Antibody edits against a Metamycoplasmataceae thioredoxin family protein

The site on this thioredoxin family protein posed a mixed chemical problem: exposed aromatic and methionine side chains lay among charged residues and open backbone groups. An antibody Fv had to cover the nonpolar surface while still providing partners for the polar groups it buried. All structures and outcomes here came from computation, and none was measured at the bench.

Target sequence: MFSLLKFKEAEEFIKNNPNNIIYLLFTTNWCGDCHMMMPICESVSYEYSNHDNISFIQVDAEEAGIFRKDSPYKVERVPTHVFIKNSKIRSIMYEYITKDIIINEIDQLRYEK

Starting design: VH: EVQLQQSGPELVKPGASVKMSCKASGYTFTKYHMHWVKQKPGQGLEWIGFIIPGFGFAKYNEKFKGKATLTSDKSSSTAYMELSSLTSKDSAVYYCARLDNGFEQKVYWGQGTTLTVSS VL: DVLMTQTPLSLPVSLGDQASISCRSSQSLESKYGYSSLEWYLQKPGQSPKLLIYKLSNLASGVPDRFSGSGSGTDFTLKISRVEAEDLGVYYCFQRSFSPYTFGGGTKLEIK

Here is the predicted structure of the unmutated complex.
């Protein structure tokens, strides 16, 4: 299940959990693609519920003031899917993506040393 | 500048198939979805679906499953739509479009491809 | 499928008139995951559709401020405060909340 955090709280979580794989999802409350993606993203989170080192965070990008050109996580389109390991951004994806794409990315990060 | 250049008009017989193209320029083709839209003469617009270039995934309006097939070629930055088992109901203008959900919502439409299906 | 119903189908006007176009969705465009934006397009004869309004009320780049959008739930309105000749054509509302994405049937803005 995705935890809805303020941007500052999300940044603190990333810093304090350097060993976690983090799926960081930036959305807005008006976003049609976000509406379609959320059930898919929640389904992914349930598939990894037995993995305490994989975290699922949602941030409202407009509330955070980062839905703009040259934003810190390149949040230029919504939803923005950010995959983090070792407190570093590993990939960024935009708008509608498939469940298989999300799972493949998480599993790639799980199997690297 | 972003441009979507579609292939020229097609005149085909019922029962045939046709494959039309949409060549993208001015941006990184694989970073954005490509949508397709049908417009019959004097009628409204219908969304056909989109392709995620490079991943080989397409999402379709159920109405067009089995009729339309969306593909792409990342090396030529070109999206394709194939229409099969053509009938007169398929005669329309077909648009490709890039429909972003960006902070500045920018959309780009091709010029349209006219398909005429006649016996 | 979300049905988008536009009224009127044809809207005859004189230049300088105010015009108002209605769009109604068969279900709310809101969900527990947030609102979905409604878009308005203008298609002039022989041209591709051009985005006018996104997120219910935001003007697209280069669209004059005589255009405005409003609405909520299932009822949406596009207004033109003073119609100019360049505004003539067919207007479509468009929803991208629910697959399949759907357009309204169009409203033709034309001279009396």
């Amino acid at each position: 299940m995705f935890s809805l955090l303020k941007f500052k709280e999300a940044e603190e979580f990333i810093k304090n959990n350097p060993n976690n794989i983090i799926y960081l999802l930036f959305t807005t409350n008006w976003c049609g693609d976000c509406h379609m993606m959320m059930p898919i993203c929640e389904s992914v989170s349930y598939e990894y519920s037995n993995h305490d080192n994989i975290s699922f965070i949602q941030v409202d990008a407009e509330e955070a003031g980062i839905f703009r050109k040259d934003s810190p996580y390149k949040v230029e389109r919504v939803p923005t899917h950010v995959f983090i390991k070792n407190s570093k951004i590993r990939s960024i994806m935009y708008e509608y993506i498939t469940k298989d794409i999300i799972i493949n990315e998480i599993d790639q990060l799980r199997y690297e040393k | 500048e972003v441009q979507l250049q579609q292939s020229g008009p097609e005149l085909v017989k019922p029962g045939a198939s046709v494959k039309m193209s949409c060549k993208a320029s001015g941006y990184t083709f694989t970073k954005y979805h490509m949508h397709w839209v049908k417009q019959k003469p004097g009628q409204g617009l219908e969304w056909i679906g989109f392709i995620i270039p490079g991943f080989g995934f397409a999402k379709y309006n159920e109405k067009f499953k089995g009729k339309a097939t969306l593909t792409s070629d990342k090396s030529s930055s070109t999206a394709y739509m194939e229409l099969s088992s053509l009938t007169s109901k398929d005669s329309a203008v077909y648009y490709c479009a890039r429909l972003d959900n960006g902070f500045e919502q920018k959309v780009y439409w091709g010029q349209g491809t006219t398909l005429t299906v006649s016996s | 499928d979300v049905l988008m119903t536009q009224t009127p189908l044809s809207l005859p006007v004189s230049l300088g008139d105010q015009a108002s176009i209605s769009c109604r969705s068969s279900q709310s465009l809101e969900s527990k995951y947030g609102y979905s934006s409604l878009e308005w397009y203008l298609q002039k004869p022989g041209q591709s559709p051009k985005l006018l309004i996104y997120k219910l009320s935001n003007l697209a780049s280069g669209v004059p401020d005589r255009f405005s959008g409003s609405g909520s739930g299932t009822d949406f309105t596009l207004k033109i405060s003073r119609v100019e000749a360049e505004d003539l054509g067919v207007y479509y509302c468009f929803q991208r909340s629910f697959s399949p994405y759907t357009f309204g049937g169009g409203t033709k803005l034309e001279i009396k």

Numbering runs sequentially along each chain rather than following an antibody scheme. Antibody residues are marked heavy-chain or light-chain, and unmarked residues belong to the target. Each mutant was made from, and compared with, the current lead, initially the starting design.

1. Heavy-chain Y32→Q replaced a CDR-H1 ring that rested against the target's R77. The mutant scored far below the current lead and was discarded. It could not be placed reliably on the target, so any role for the ring in supporting the flat arginine group remained an inference.

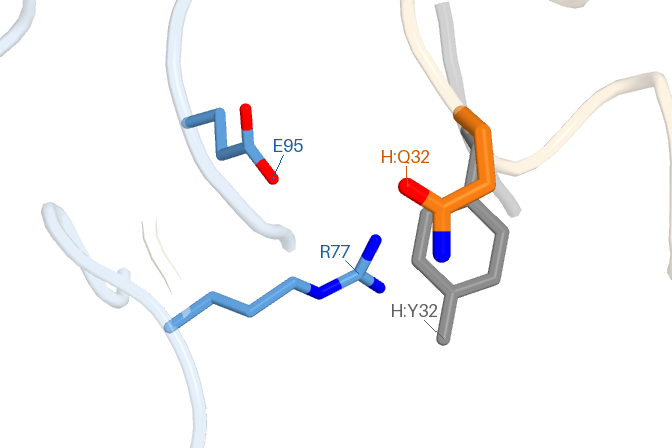
Heavy-chain Y32→Q near R77 and E95, with the old side chain gray, the new one orange and target residues blue. Throughout, dashed lines are the polar contacts of just the one model drawn; the text counts only contacts that most of the models share.

2. Heavy-chain H33→N and G54→R were combined with light-chain F98→Y. The CDR-H1 histidine had touched Y96 and hydrogen-bonded to its backbone, the CDR-H2 glycine had no consistent partner, and the CDR-L3 phenylalanine lay against H35. Scoring above the current lead, this mutant replaced it. Asparagine kept the backbone bond, arginine added one to the I92 backbone, and tyrosine stayed against H35. The added bond may have helped, but no edit could be credited individually.

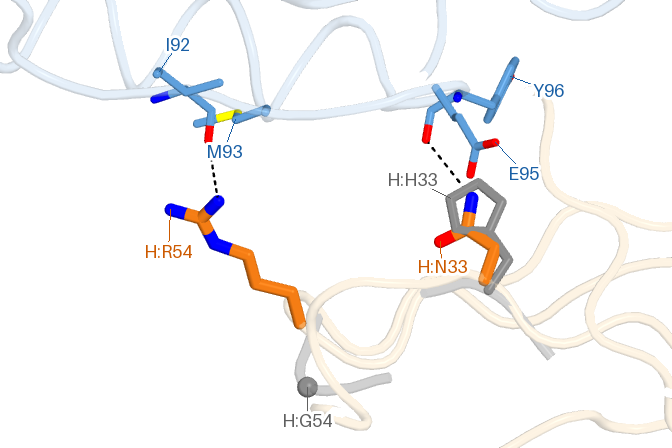
Heavy-chain H33→N and G54→R with I92, M93, E95 and Y96.

3. Heavy-chain D100→W and G102→D, in CDR-H3, accompanied light-chain G34→D, in CDR-L1. The original aspartate touched R77 near the like-charged E95; the heavy-chain glycine grazed F67, E76 and R77, and the light-chain glycine grazed N29. The combination scored far below the current lead. No dependable binding geometry emerged, leaving added bulk, misplaced charge and lost flexibility all possible causes.

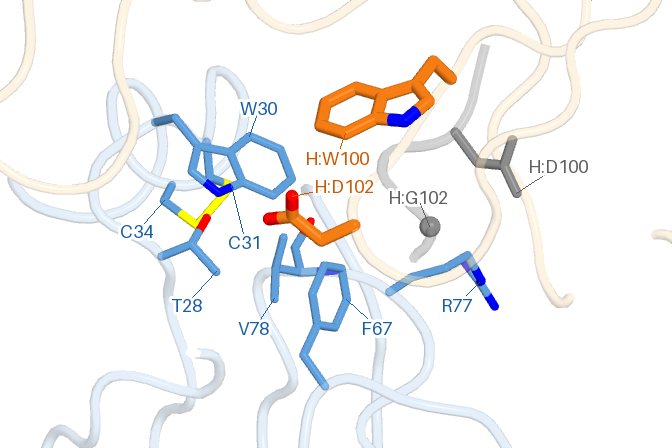
Heavy-chain G102→D and D100→W, laid onto the earlier design's pose, near W30, F67, R77 and V78.

4. Heavy-chain N101→L altered a CDR-H3 residue that hydrogen-bonded to D33 and, through its backbone, to V78 and E95. It scored about level with the current lead and was not kept. Leucine only brushed the target, but heavy-chain K31 gained a salt bridge to E76 and light-chain Y33 a hydrogen bond to E42, possibly compensating.

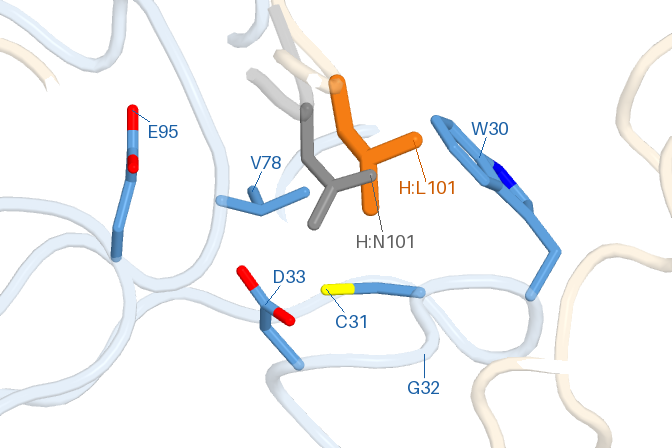
Heavy-chain N101→L with W30, D33, V78 and E95.

5. Light-chain Y101→D changed a CDR-L3 tyrosine that hydrogen-bonded to D33 and covered M36. The result scored below the current lead. Aspartate scarcely reached M36 and lost the D33 bond, probably because a short carboxylate could neither cover methionine nor donate a hydrogen bond to another acid.

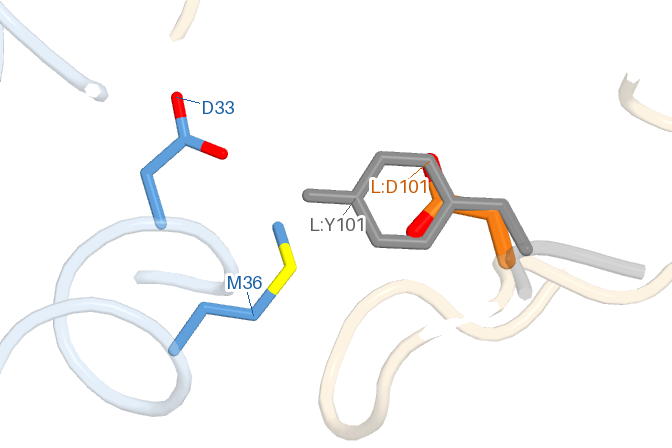
Light-chain Y101→D beside D33 and M36.

6. Light-chain S97→A removed the hydroxyl from a CDR-L3 residue whose backbone bonded to H35. The mutant and the current lead scored about alike, and serine stayed. Alanine lightly touched G32 and H35, while light-chain R96 gained a backbone bond with G32, suggesting that the hydroxyl was dispensable here.

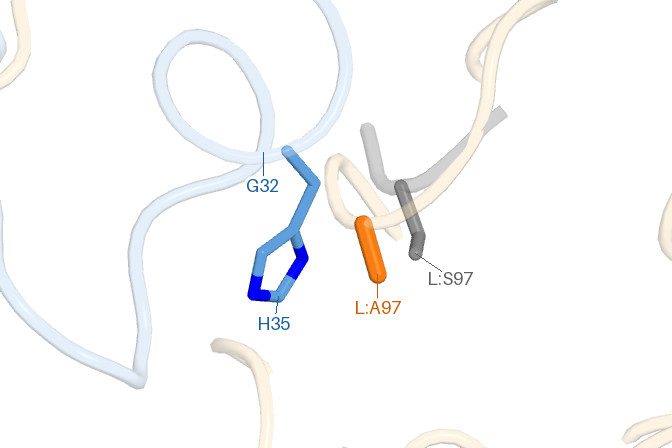
Light-chain S97→A beside G32 and H35.

7. Heavy-chain F55→V shortened a CDR-H2 side chain lying against M93 and I101. This mutant scored far above the current lead and took its place. Valine retained the I101 contact, heavy-chain I52 reached I97, and heavy-chain N101 gained a hydrogen bond to the V78 backbone. The smaller nonpolar group may have let neighboring residues settle closer.

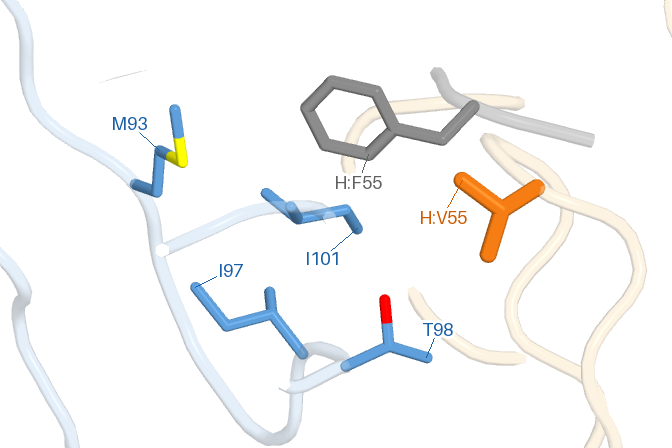
Heavy-chain F55→V with M93, I97, T98 and I101.

8. Heavy-chain G102→A added a methyl group where CDR-H3 skimmed F67, E76 and R77. It scored below the current lead. Alanine made only glancing contacts, heavy-chain N101 lost its new V78 bond, and heavy-chain F103 lost its packing against K69 and E76. Even a small side chain apparently disturbed the loop.

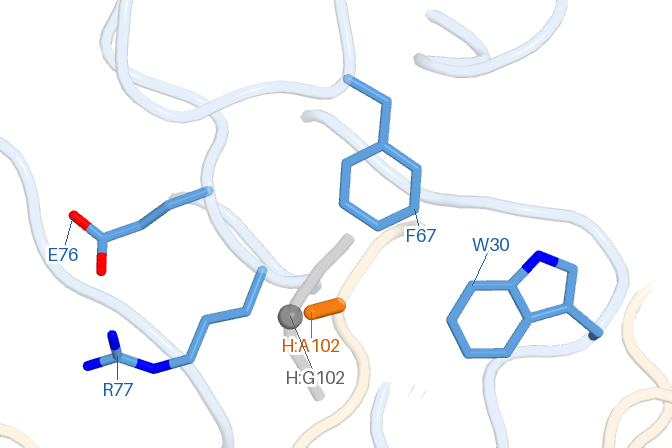
Heavy-chain G102→A with W30, F67, E76 and R77.

9. Heavy-chain R54→V replaced the CDR-H2 arginine, which by then lay along M93 and I101. The mutant scored below the current lead. Valine made only faint contact with I101, suggesting that arginine's long aliphatic stem supplied useful reach.

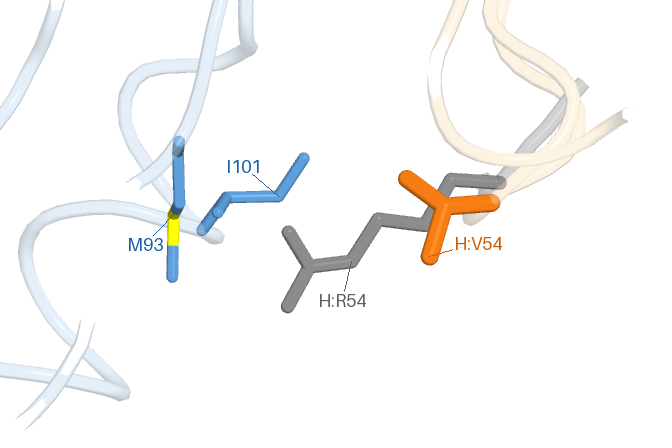
Heavy-chain R54→V beside M93 and I101.

10. Heavy-chain F50→I removed a CDR-H2 ring that contacted both M36 and Y96. The current lead scored above this mutant and was retained. Isoleucine held only Y96, and heavy-chain N101 lost a bond to V78. The broader ring was probably needed to span both target side chains.

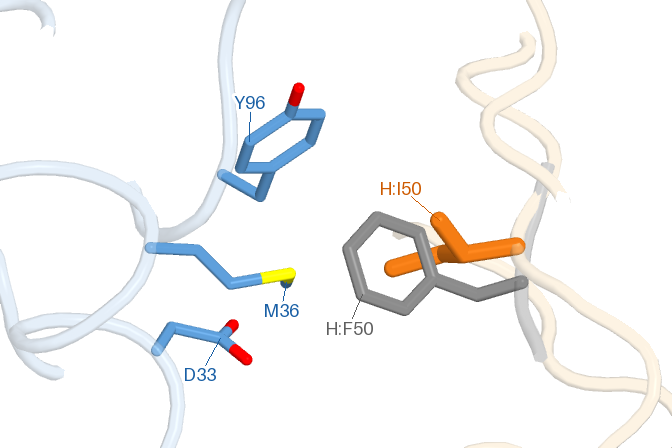
Heavy-chain F50→I with D33, M36 and Y96.

11. Heavy-chain R54→G, V55→F and F57→V were made together in CDR-H2, where arginine had touched M93 and I101, valine I101, and phenylalanine T98. Together they scored below the current lead. The restored phenylalanine covered M93 and I101, but glycine had no stable contact and the new valine hardly met T98. Undoing the edit from mutant 7 plausibly contributed, although the effects were not separable.

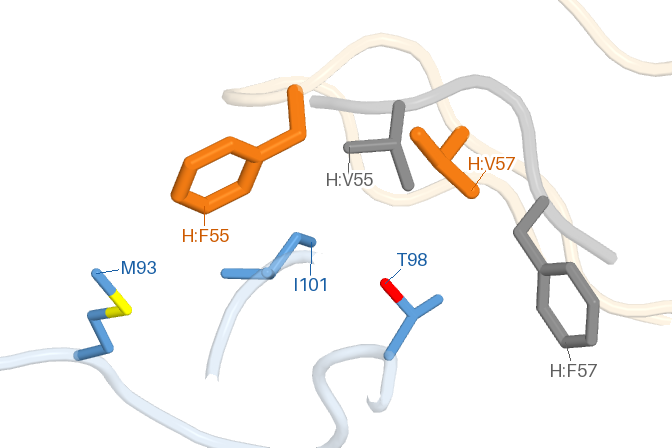
Heavy-chain V55→F and F57→V with M93, T98 and I101.

12. Heavy-chain F50→Y added a hydroxyl to the ring against M36 and Y96. This mutant scored far below the current lead. Tyrosine kept both contacts and hydrogen-bonded to D33, but heavy-chain N33 lost its Y96 backbone bond, and heavy-chain I52 and K59 lost I97 and M36, respectively. Accommodating the hydroxyl seemingly cost more than its new bond returned.

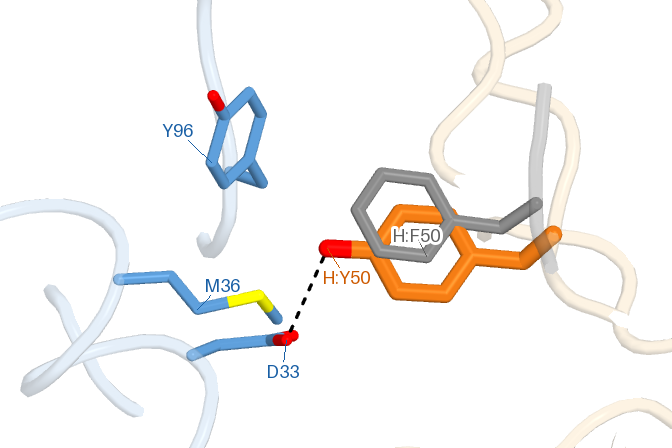
Heavy-chain F50→Y with D33, M36 and Y96.

13. Heavy-chain K59→Y and G102→F were joined by light-chain R96→H. The CDR-H2 lysine had rested on M36 and Y96, the glycine had skimmed F67, E76 and R77, and the CDR-L3 arginine had shared a backbone bond with G32. The set scored far below the current lead. The antibody was modelled in a different pose, with tyrosine near L5, E9 and E12, phenylalanine around T27 and Q58, and histidine at K6. Bulk in place of glycine may have disfavored the earlier pose, though no edit was isolated.

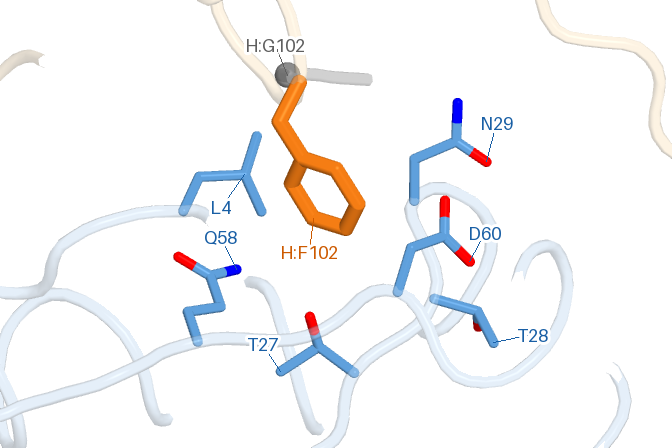
Heavy-chain G102→F, with the old binder laid onto the new pose, near L4, T27, N29 and Q58.

14. Light-chain S99→W enlarged a CDR-L3 residue touching M36. It scored below the current lead. Tryptophan reached M36 and Y96, but heavy-chain F50 and K59 both lost M36, so the indole probably competed for surface that was already covered.

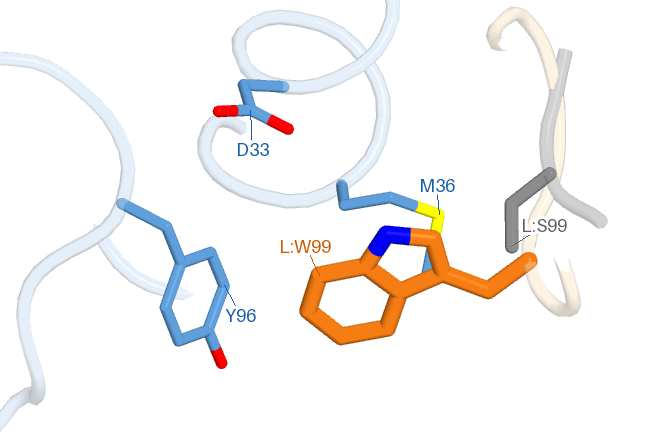
Light-chain S99→W with D33, M36 and Y96.

15. Heavy-chain G102→D, now alone, placed an acid where glycine had grazed F67, E76 and R77. The mutant scored below the current lead. Aspartate touched these residues just as lightly, while heavy-chain F103 lost its K69 contact and E76 backbone bond. Since neutral alanine had also been unfavorable, loop distortion was a likelier explanation than charge alone.

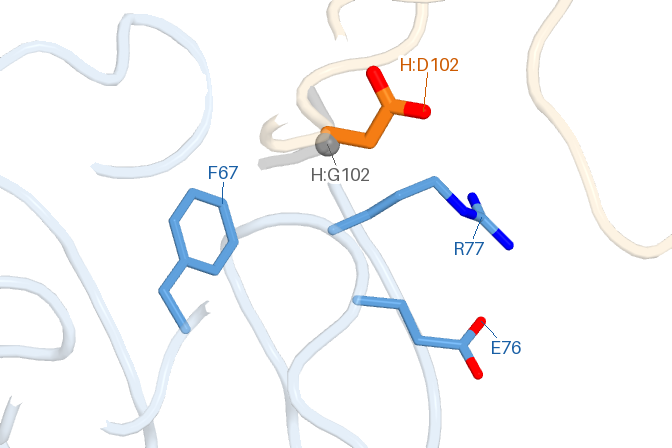
Heavy-chain G102→D with F67, E76 and R77.

16. Light-chain S97→T added a methyl group to the serine, which by then bonded to the W30 backbone as well as to H35. The mutant scored above the current lead and succeeded it. Threonine kept only the H35 bond. Elsewhere, heavy-chain Y32 gained a hydrogen bond to R77 and heavy-chain N33 engaged E95, while heavy-chain N101 lost bonds. Branching may have shifted how the antibody sat, but the local contacts did not explain the gain.

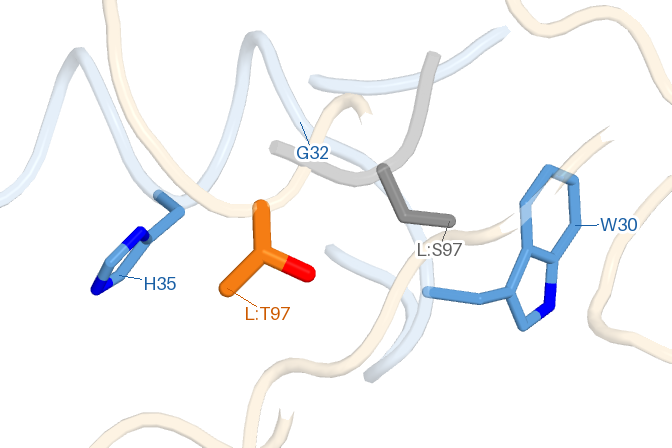
Light-chain S97→T with W30, G32 and H35.

17. Heavy-chain Y32→K, D100→Y and N101→S were combined. Tyrosine had bonded to R77, aspartate had lain against R77 and E95, and asparagine had contacted W30, C31 and the V78 backbone. This combination scored below the current lead. The new tyrosine met W30 and serine bonded to R77 and E95, but lysine and heavy-chain R98 both put positive charge near R77. Repulsion may have outweighed the new contacts, although individual contributions were unresolved.

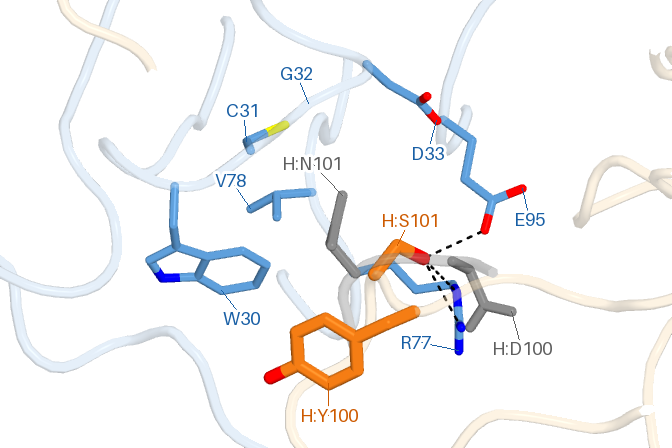
Heavy-chain N101→S and D100→Y with W30, R77, V78 and E95.

Mutant 16 was the best design overall, scoring far above the starting design with a confidently predicted interface. It carried heavy-chain H33→N, G54→R and F55→V, and light-chain S97→T and F98→Y.

Final design: VH: EVQLQQSGPELVKPGASVKMSCKASGYTFTKYNMHWVKQKPGQGLEWIGFIIPRVGFAKYNEKFKGKATLTSDKSSSTAYMELSSLTSKDSAVYYCARLDNGFEQKVYWGQGTTLTVSS VL: DVLMTQTPLSLPVSLGDQASISCRSSQSLESKYGYSSLEWYLQKPGQSPKLLIYKLSNLASGVPDRFSGSGSGTDFTLKISRVEAEDLGVYYCFQRTYSPYTFGGGTKLEIK

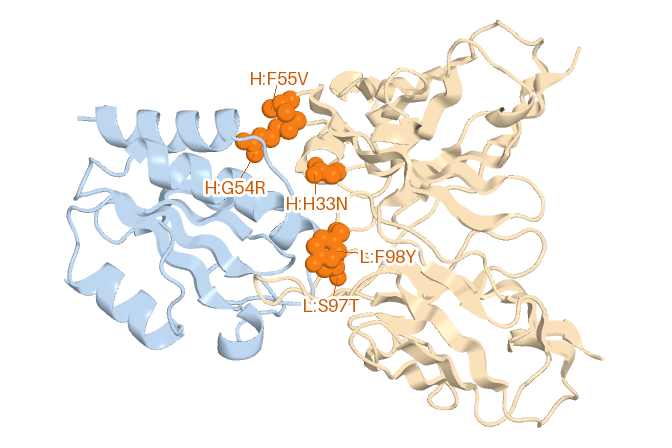
The final complex, with the target pale blue, the binder pale orange and side chains differing from the start as orange spheres.

Across the target's nonpolar surface, the predictions favored closely matched side-chain sizes: phenylalanine at heavy-chain 50 to span M36 and Y96, a long residue at heavy-chain 54 to reach M93, and compact valine at heavy-chain 55 against I101. Beside charged residues they favored tyrosines that both packed and hydrogen-bonded, at heavy-chain 32 for R77 and light-chain 101 for D33 and M36. Glycine at heavy-chain 102 appeared to keep heavy-chain F103 seated against F67 through K69 and E76. Heavy-chain N33 held the Y96 backbone, light-chain T97 and Y98 engaged H35, and the unedited light-chain K55 covered W30 and paired with E62.

The predictions disfavored any of the side chains tried at heavy-chain 102, a hydroxyl on the heavy-chain 50 ring, an acid at light-chain 101, bulk at light-chain 99 and, less certainly, positive charge near R77. Extra contacts at an edited position did not ensure better predicted binding, especially when neighboring residues lost their own.